The target is a WYL domain-containing protein from a Gemmatimonadales bacterium.

Target sequence: MPEPRRTPVPLRTPQEMSNGERLVRAILERRAVRLIYQGLPREIEPHMVGLHEAGEPILVAYRTGGYSHSGELPGCRTFITTEIERVEESDAPFPRARSDFTDQFYSMLEIFAKV

Starting nanobody, numbered sequentially along the chain: QVQLVESGGGSVQAGGSLRLSCAASGYTSKGLVIGWFRQAPGKEREGVAALLVSLGLAYYADSVKGRFTVSLDNAKNTVYLQMNSLKPEDTALYYCAAVNTATVGPLDPSEYDYWGQGTQVTVSA

Predicted starting complex, target first:
Amino acid sequence: MPEPRRTPVPLRTPQEMSNGERLVRAILERRAVRLIYQGLPREIEPHMVGLHEAGEPILVAYRTGGYSHSGELPGCRTFITTEIERVEESDAPFPRARSDFTDQFYSMLEIFAKV
Amino acid sequence: QVQLVESGGGSVQAGGSLRLSCAASGYTSKGLVIGWFRQAPGKEREGVAALLVSLGLAYYADSVKGRFTVSLDNAKNTVYLQMNSLKPEDTALYYCAAVNTATVGPLDPSEYDYWGQGTQVTVSA
């Protein structure tokens, strides 16, 4: 069984969270989110955030829905986190990492959070 | 790469308080999580509390929620565990642990890479 979802307690008065912070929290709570990425909505299960070995900050997430320019199938995708316009949090949980997710595939310099 | 030094353990009567300290040094990342764990004789190690340092988000086991509080001193890179209303069942060897990648199981000891040597807490009836 995966670890139960746990609601964190902030140490200080909540501040407006950055997109990266929202994604880290969503990863730790295993919550689906909606991204506005390059102007278009994406429904995703965030799996990992960190630095690619080239120094770019990336999100790896399983895309479940939203806009698909070419009718893409569900699956893991990489997003450059500085190009994410908005992260809209959701109450929709996902139970565990998708089976096609492998963190080693993405050549990460550092991983800040992962499912 | 991450070094942890716990302190603050001791003996106290039920209803008393103790504050544990965990000083962290070495390489750390934006994903750093500091966890507090405890192990009583004959029992498995269990998560007590954890802190995602960069975001100041704390997690607590149900058995300690409301009695134990995590806090952070950024200037000293030190995480504290304030333990109030102590009970005999809180008696255990308390460990500080760290990991540089935050995961969904902040109270799961298998998620942590670096461990302190432990500090004993003994609560008398």

All structures and outcomes here came from computational prediction, and none was measured at the bench.

Round 1 tried L57I, and predicted binding was sharply reduced. The binder's Leu57, in CDR2, had rested against the target's Pro8 and Pro10, while the variant could not be placed with confidence. Isoleucine is just as hydrophobic but branches closer to the backbone, so shape probably mattered here.

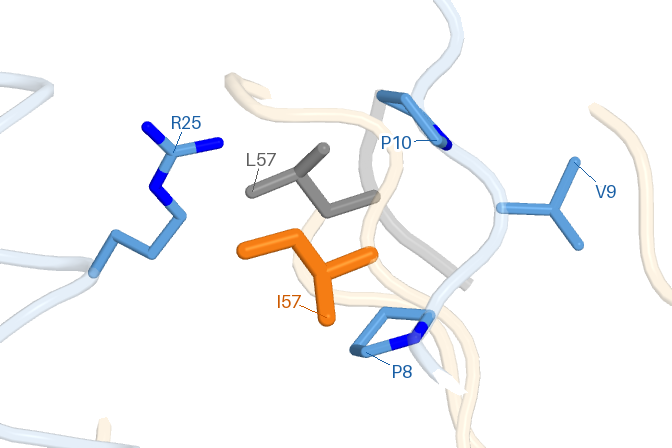
L57I beside target Pro8, Pro10 and Arg25, with the old side chain gray, the new one orange and target residues blue. Only one of the repeated predictions is pictured each time, with dashes for its possible hydrogen bonds; a bond that most other predictions lack is treated as absent in the text.

In round 2, T101P+D108L sent computed binding far down and left no reliable pose. In CDR3, Thr101 had hydrogen-bonded to the backbone of target Ile111 and touched Ala113, while Asp108 lay near the like-charged target Glu3. Proline cannot donate a hydrogen bond, a loss that may have outweighed any relief of repulsion.

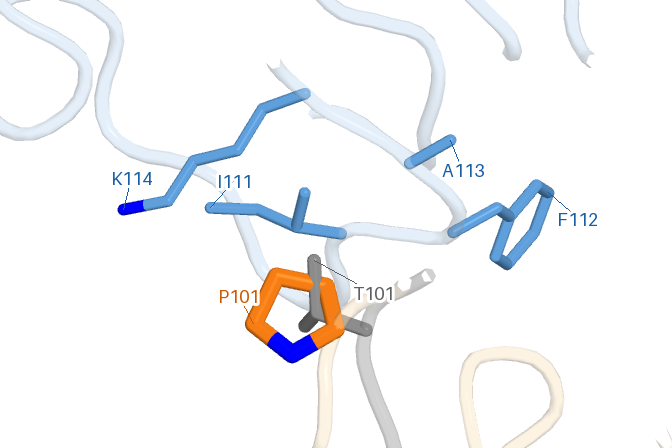
T101P with target residues Ile111 through Lys114.

G56S+A58I, in round 3, was disfavored by the calculation. The binder's Gly56 and Ala58 had formed backbone hydrogen bonds with target Leu11 and Val9, respectively. Larger side chains may have disturbed this close pairing, though the variant's placement was too uncertain to tell.

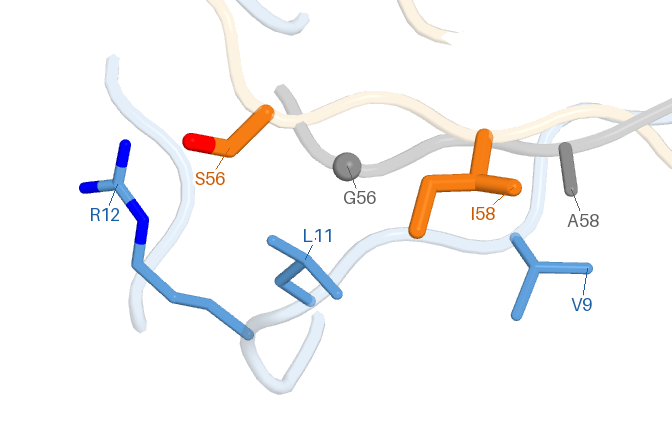
G56S+A58I near target Val9, Leu11 and Arg12.

Round 4 brought G56A+L57K, which was predicted to bind far worse and had no dependable pose. Alanine restricted the flexible glycine position that paired with target Leu11, and lysine put a charge where leucine had met the target's prolines. Either could have been responsible.

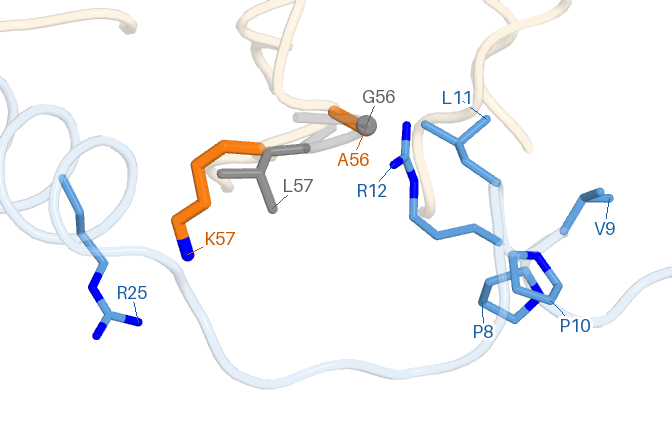
G56A+L57K alongside target Pro8 through Arg12 and Arg25.

With L55Y+T103V in round 5, predicted binding was improved, and this became the running best. The binder's Tyr55 kept leucine's contacts with Glu21 and Val24 on a target helix and also reached Gly20, where the absence of a side chain plausibly left room for a ring. Val103 settled against target Lys114, which threonine had only grazed. The binder's Leu52 and Tyr59 also gained contact with target Leu28.

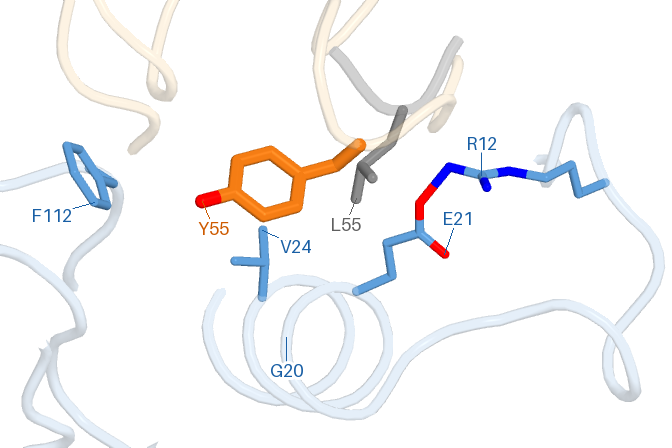
L55Y with target Gly20, Glu21 and Val24.

Round 6, L57I+T101E, was far inferior by the score and yielded no credible pose. Leu57 had been touching target Arg25 as well as Pro8 and Pro10, and isoleucine had already fared badly there alone. Glutamate also removed Thr101's hydroxyl, the likely donor to the backbone of target Ile111, but its separate cost was unknown.

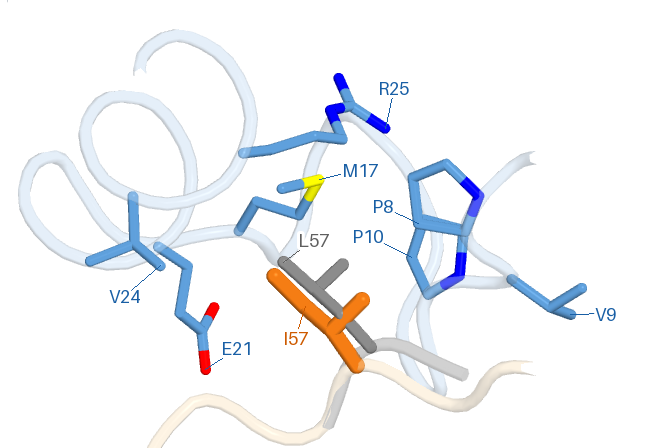
L57I among target Pro8, Pro10, Val24 and Arg25.

Round 7 made the reversal V103T, and computed binding went up, giving a new running best. Both residues lay against target Lys114, so the contacts did not explain the gain, although a hydroxyl may suit that polar neighbor. With L55Y now the only difference from the start, the earlier improvement could be credited to the tyrosine.

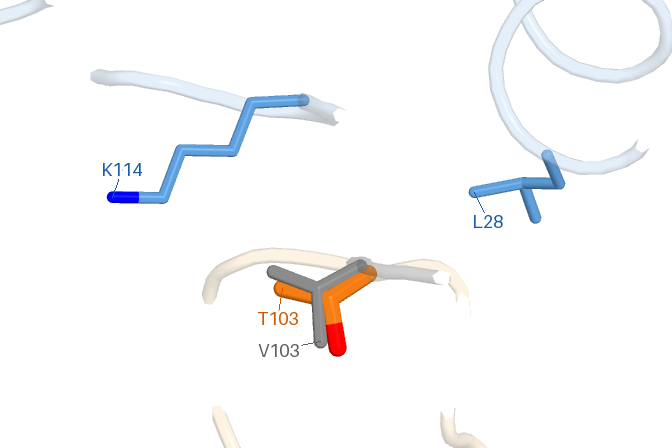
V103T next to target Leu28 and Lys114.

In round 8, G31T+Y59L was strongly disfavored by the calculation. Gly31 in CDR1 had only brushed target Phe112, whereas Tyr59 in CDR2 had spanned target Thr7, Pro8 and Leu28. No trustworthy pose emerged, leaving both crowding by threonine and loss of the ring as possible causes.

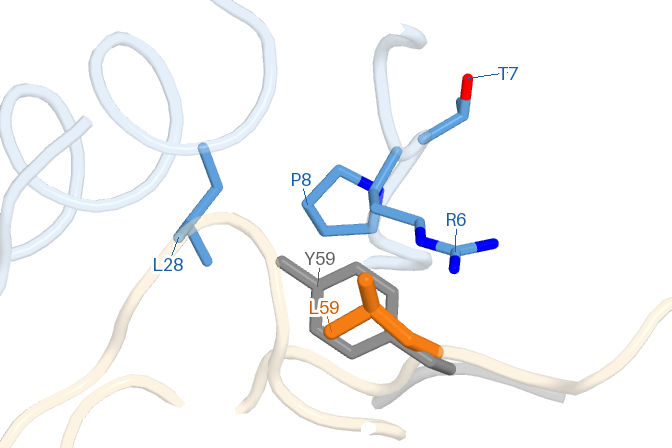
Y59L near target Thr7, Pro8 and Leu28.

A102W+V104W, in round 9, greatly reduced predicted binding, and the model could not settle on a pose. The binder's Ala102 had nestled against target Leu28 and Ala113 while making backbone hydrogen bonds with Phe112 and Lys114. Val104 had met target Leu28, Arg30 and Val115. Two tryptophans were probably too bulky for a loop lying so close to the target strand.

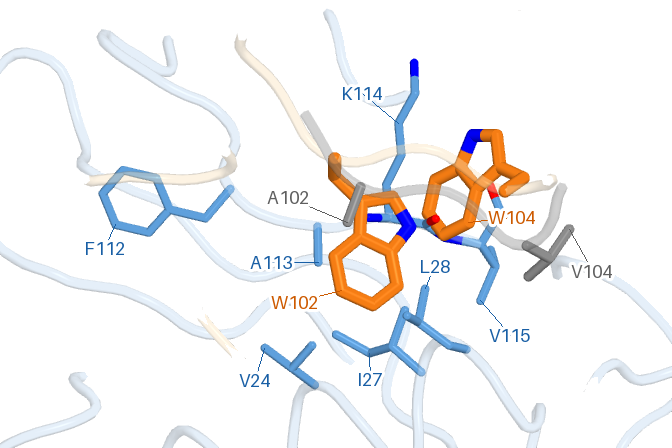
A102W+V104W laid onto the earlier design's pose, with target Leu28 and Phe112 through Val115.

Computed binding fell steeply for K30V+Y55E in round 10, again without a reliable placement. The binder's Lys30 had leaned on target Phe112, which the shorter valine might not reach. Glutamate at binder position 55 replaced the ring over the helix with a negative charge, likely unwelcome beside target Glu21.

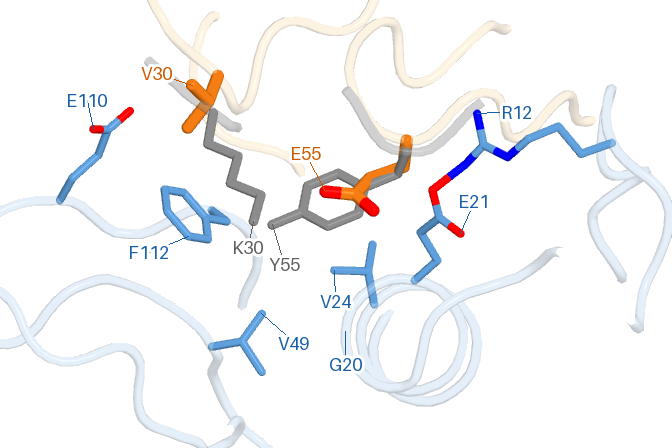
K30V+Y55E with target Gly20, Glu21, Val24 and Phe112.

Round 11 tested Y55E+A58E, which was also predicted to bind much worse. Glutamates replaced both the tyrosine covering target Gly20, Glu21 and Val24 and the alanine paired with the backbone of target Val9. The pose was uncertain, and although this second setback cast suspicion on Glu55, it was never tested alone.

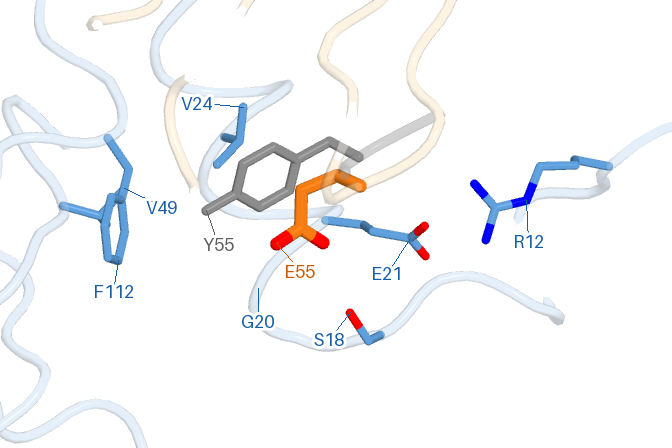
Y55E near target Gly20, Glu21 and Val24.

Y59S, in round 12, was inferior by the score. Where tyrosine had bridged target Thr7, Pro8 and Leu28, serine only skimmed Arg6 and Pro8. The binder's Leu52 also lost target Leu28, and its framework Tyr60 lost Val9, suggesting that the ring supported neighboring contacts as well as its own.

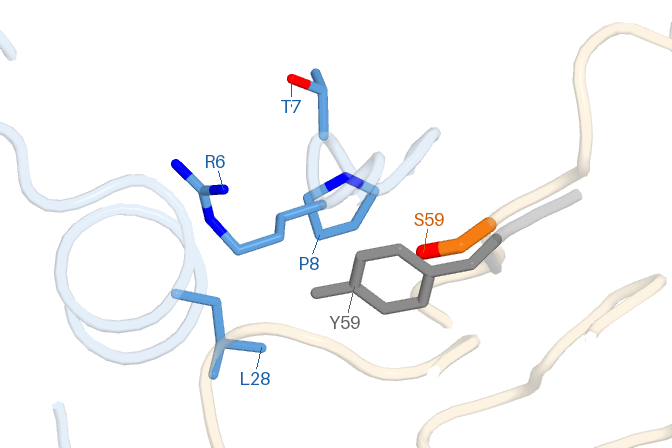
Y59S with target Arg6, Thr7, Pro8 and Leu28.

Round 13 introduced L51F+E111K, which was favored by the calculation and became the running best. Phe51 in CDR2 gave up leucine's contact with target Leu11, and binder position 111 in CDR3 had no persistent target contact before or after. Elsewhere, the binder's Leu57 left target Pro8, while Tyr59 gained packing and a hydrogen bond with target Glu29. The benefit was probably indirect, perhaps a resettling of CDR2 toward the helix, and neither substitution could be credited alone.

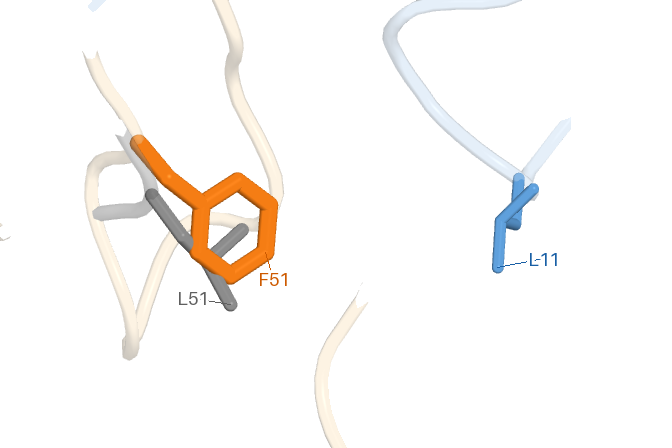
L51F and target Leu11.

In round 14, Y55L+V104S lowered computed binding substantially and shifted the pose. Leu55 no longer reached target Gly20. Ser104 kept valine's neighbors and added a hydrogen bond to target Arg30 and a backbone one to Lys114, but the binder's Leu57 lost target Val24 and its Thr103 lost Lys114. The new bonds evidently did not make up for the lost packing.

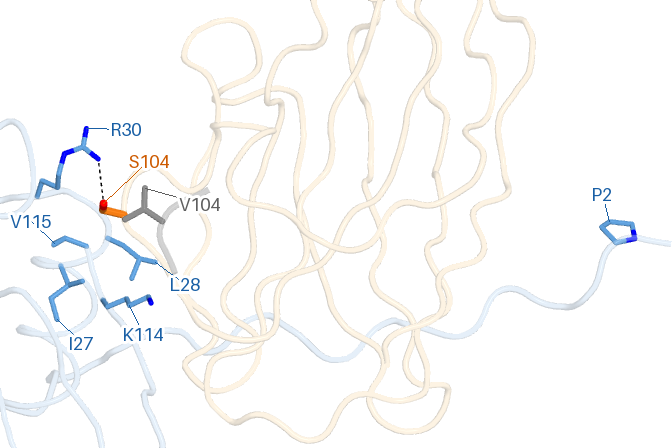
V104S among target Leu28, Arg30, Lys114 and Val115.

Y59N+P106S, in round 15, was predicted to bind far worse and adopted a different pose. Tyr59 had touched target Leu28 and hydrogen-bonded to Glu29, whereas Asn59 bonded to target Arg6 instead. Binder position 106 made no lasting contact either way, though losing proline may have loosened CDR3. The result again suggested that position 59 needed tyrosine's reach.

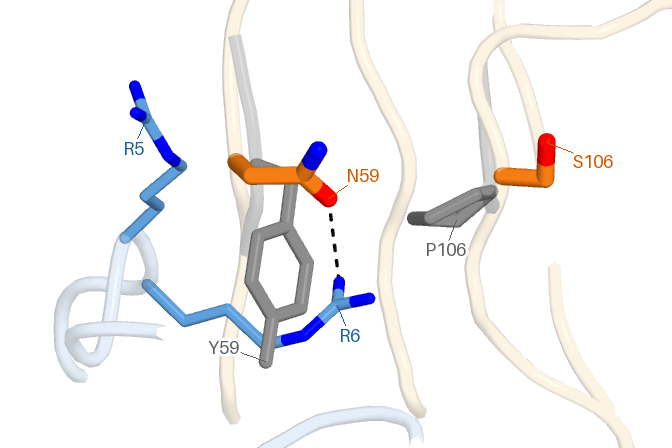
Y59N+P106S near target Arg5 and Arg6, with the old binder laid onto the new pose.

Round 16, L57V+V104L, was heavily disfavored by the calculation and gave no convincing pose. Leu57 had by then been resting on target Val24 and Arg25, and Val104 on Leu28, Arg30 and Val115. Both substitutions stayed hydrophobic but changed length and branching, suggesting that at least one site required a particular shape.

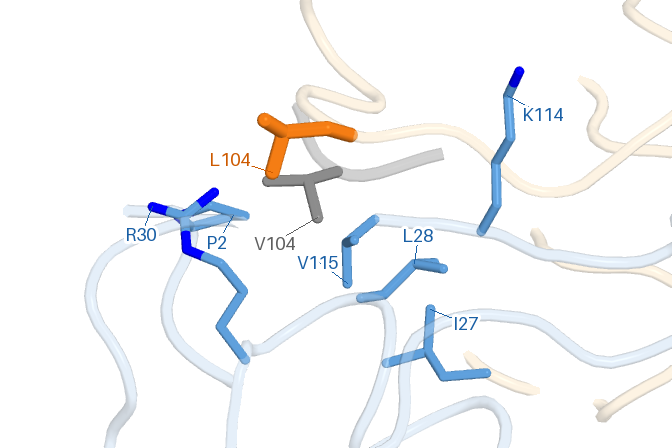
V104L laid onto the earlier design's pose, with target Leu28, Arg30 and Val115.

With L52V+N100E in round 17, predicted binding was essentially unchanged, and the running best was retained. Val52 only grazed target Val24 and Leu28, where leucine had sat against Leu28, and Glu100 stayed as marginal to target Ile111 as asparagine had been. Target Glu110 traded its hydrogen bond with the binder's Tyr27 for a backbone one involving Lys30. These positions appeared fairly tolerant, unless the effects canceled.

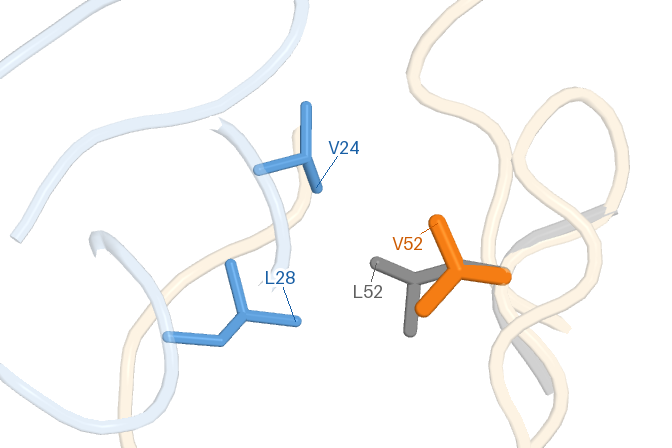
L52V beside target Val24 and Leu28.

In round 18, A102L+V104E was far inferior by the score, with no secure placement. Leucine added bulk where the binder's Ala102 had paired with the backbone of target Phe112 and Lys114. Glutamate might have reached target Arg30, but it also brought charge to valine's place beside Leu28 and Val115. Crowding or charge burial could each have been responsible.

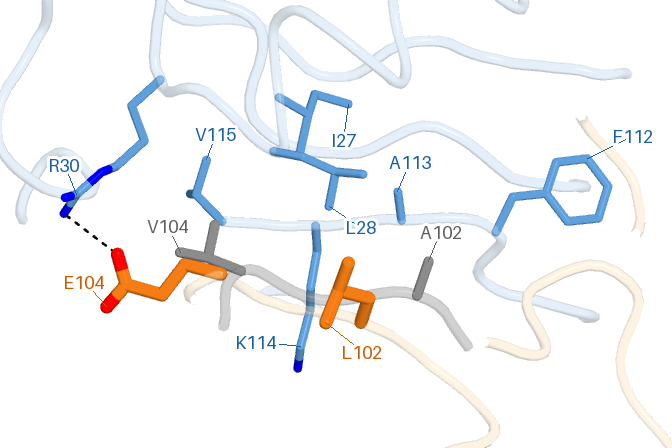
A102L+V104E with target Leu28, Arg30 and Phe112 through Val115.

The best design overall came from round 13 and carried L51F+L55Y+E111K. It was predicted to bind far better than the start, with a confidently modeled interface.

Final sequence: QVQLVESGGGSVQAGGSLRLSCAASGYTSKGLVIGWFRQAPGKEREGVAAFLVSYGLAYYADSVKGRFTVSLDNAKNTVYLQMNSLKPEDTALYYCAAVNTATVGPLDPSKYDYWGQGTQVTVSA

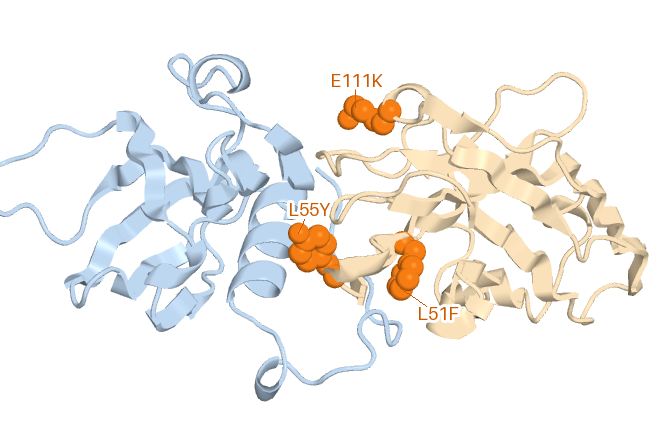
The final complex, with the target pale blue, the binder pale orange and side chains that differ from the start as orange spheres.

The predictions favored a binder that covered the target's helix from Gly20 to Glu29 with CDR2. That meant tyrosine at position 55 over Gly20, Glu21 and Val24, leucine at 57 against Val24 and Arg25, and tyrosine at 59 touching Leu28 and bonding to Glu29. The binder's Leu52 added a more forgiving contact with Leu28, and its Phe51 and Lys111 were favored as a pair without steady contacts of their own.

Along the target's C-terminal strand, the predictions favored compact CDR3 residues: Thr101 bonding to the backbone of Ile111, Ala102 pairing with Phe112 and Lys114, threonine over valine at 103, and Val104 against Leu28, Arg30 and Val115. At the edges, the binder's Tyr27, Lys30 and Tyr60 met target Glu110, Phe112 and Val9, respectively.

The clearest things to avoid were isoleucine at binder position 57 and serine in place of Tyr59. On the weaker evidence of paired substitutions, the calculation also disfavored glutamate at 55, added bulk at 56, 58 or 102, and replacement of Thr101 or Val104. Overall, it favored close-fitting shapes that preserved packing, even over designs that gained new hydrogen bonds.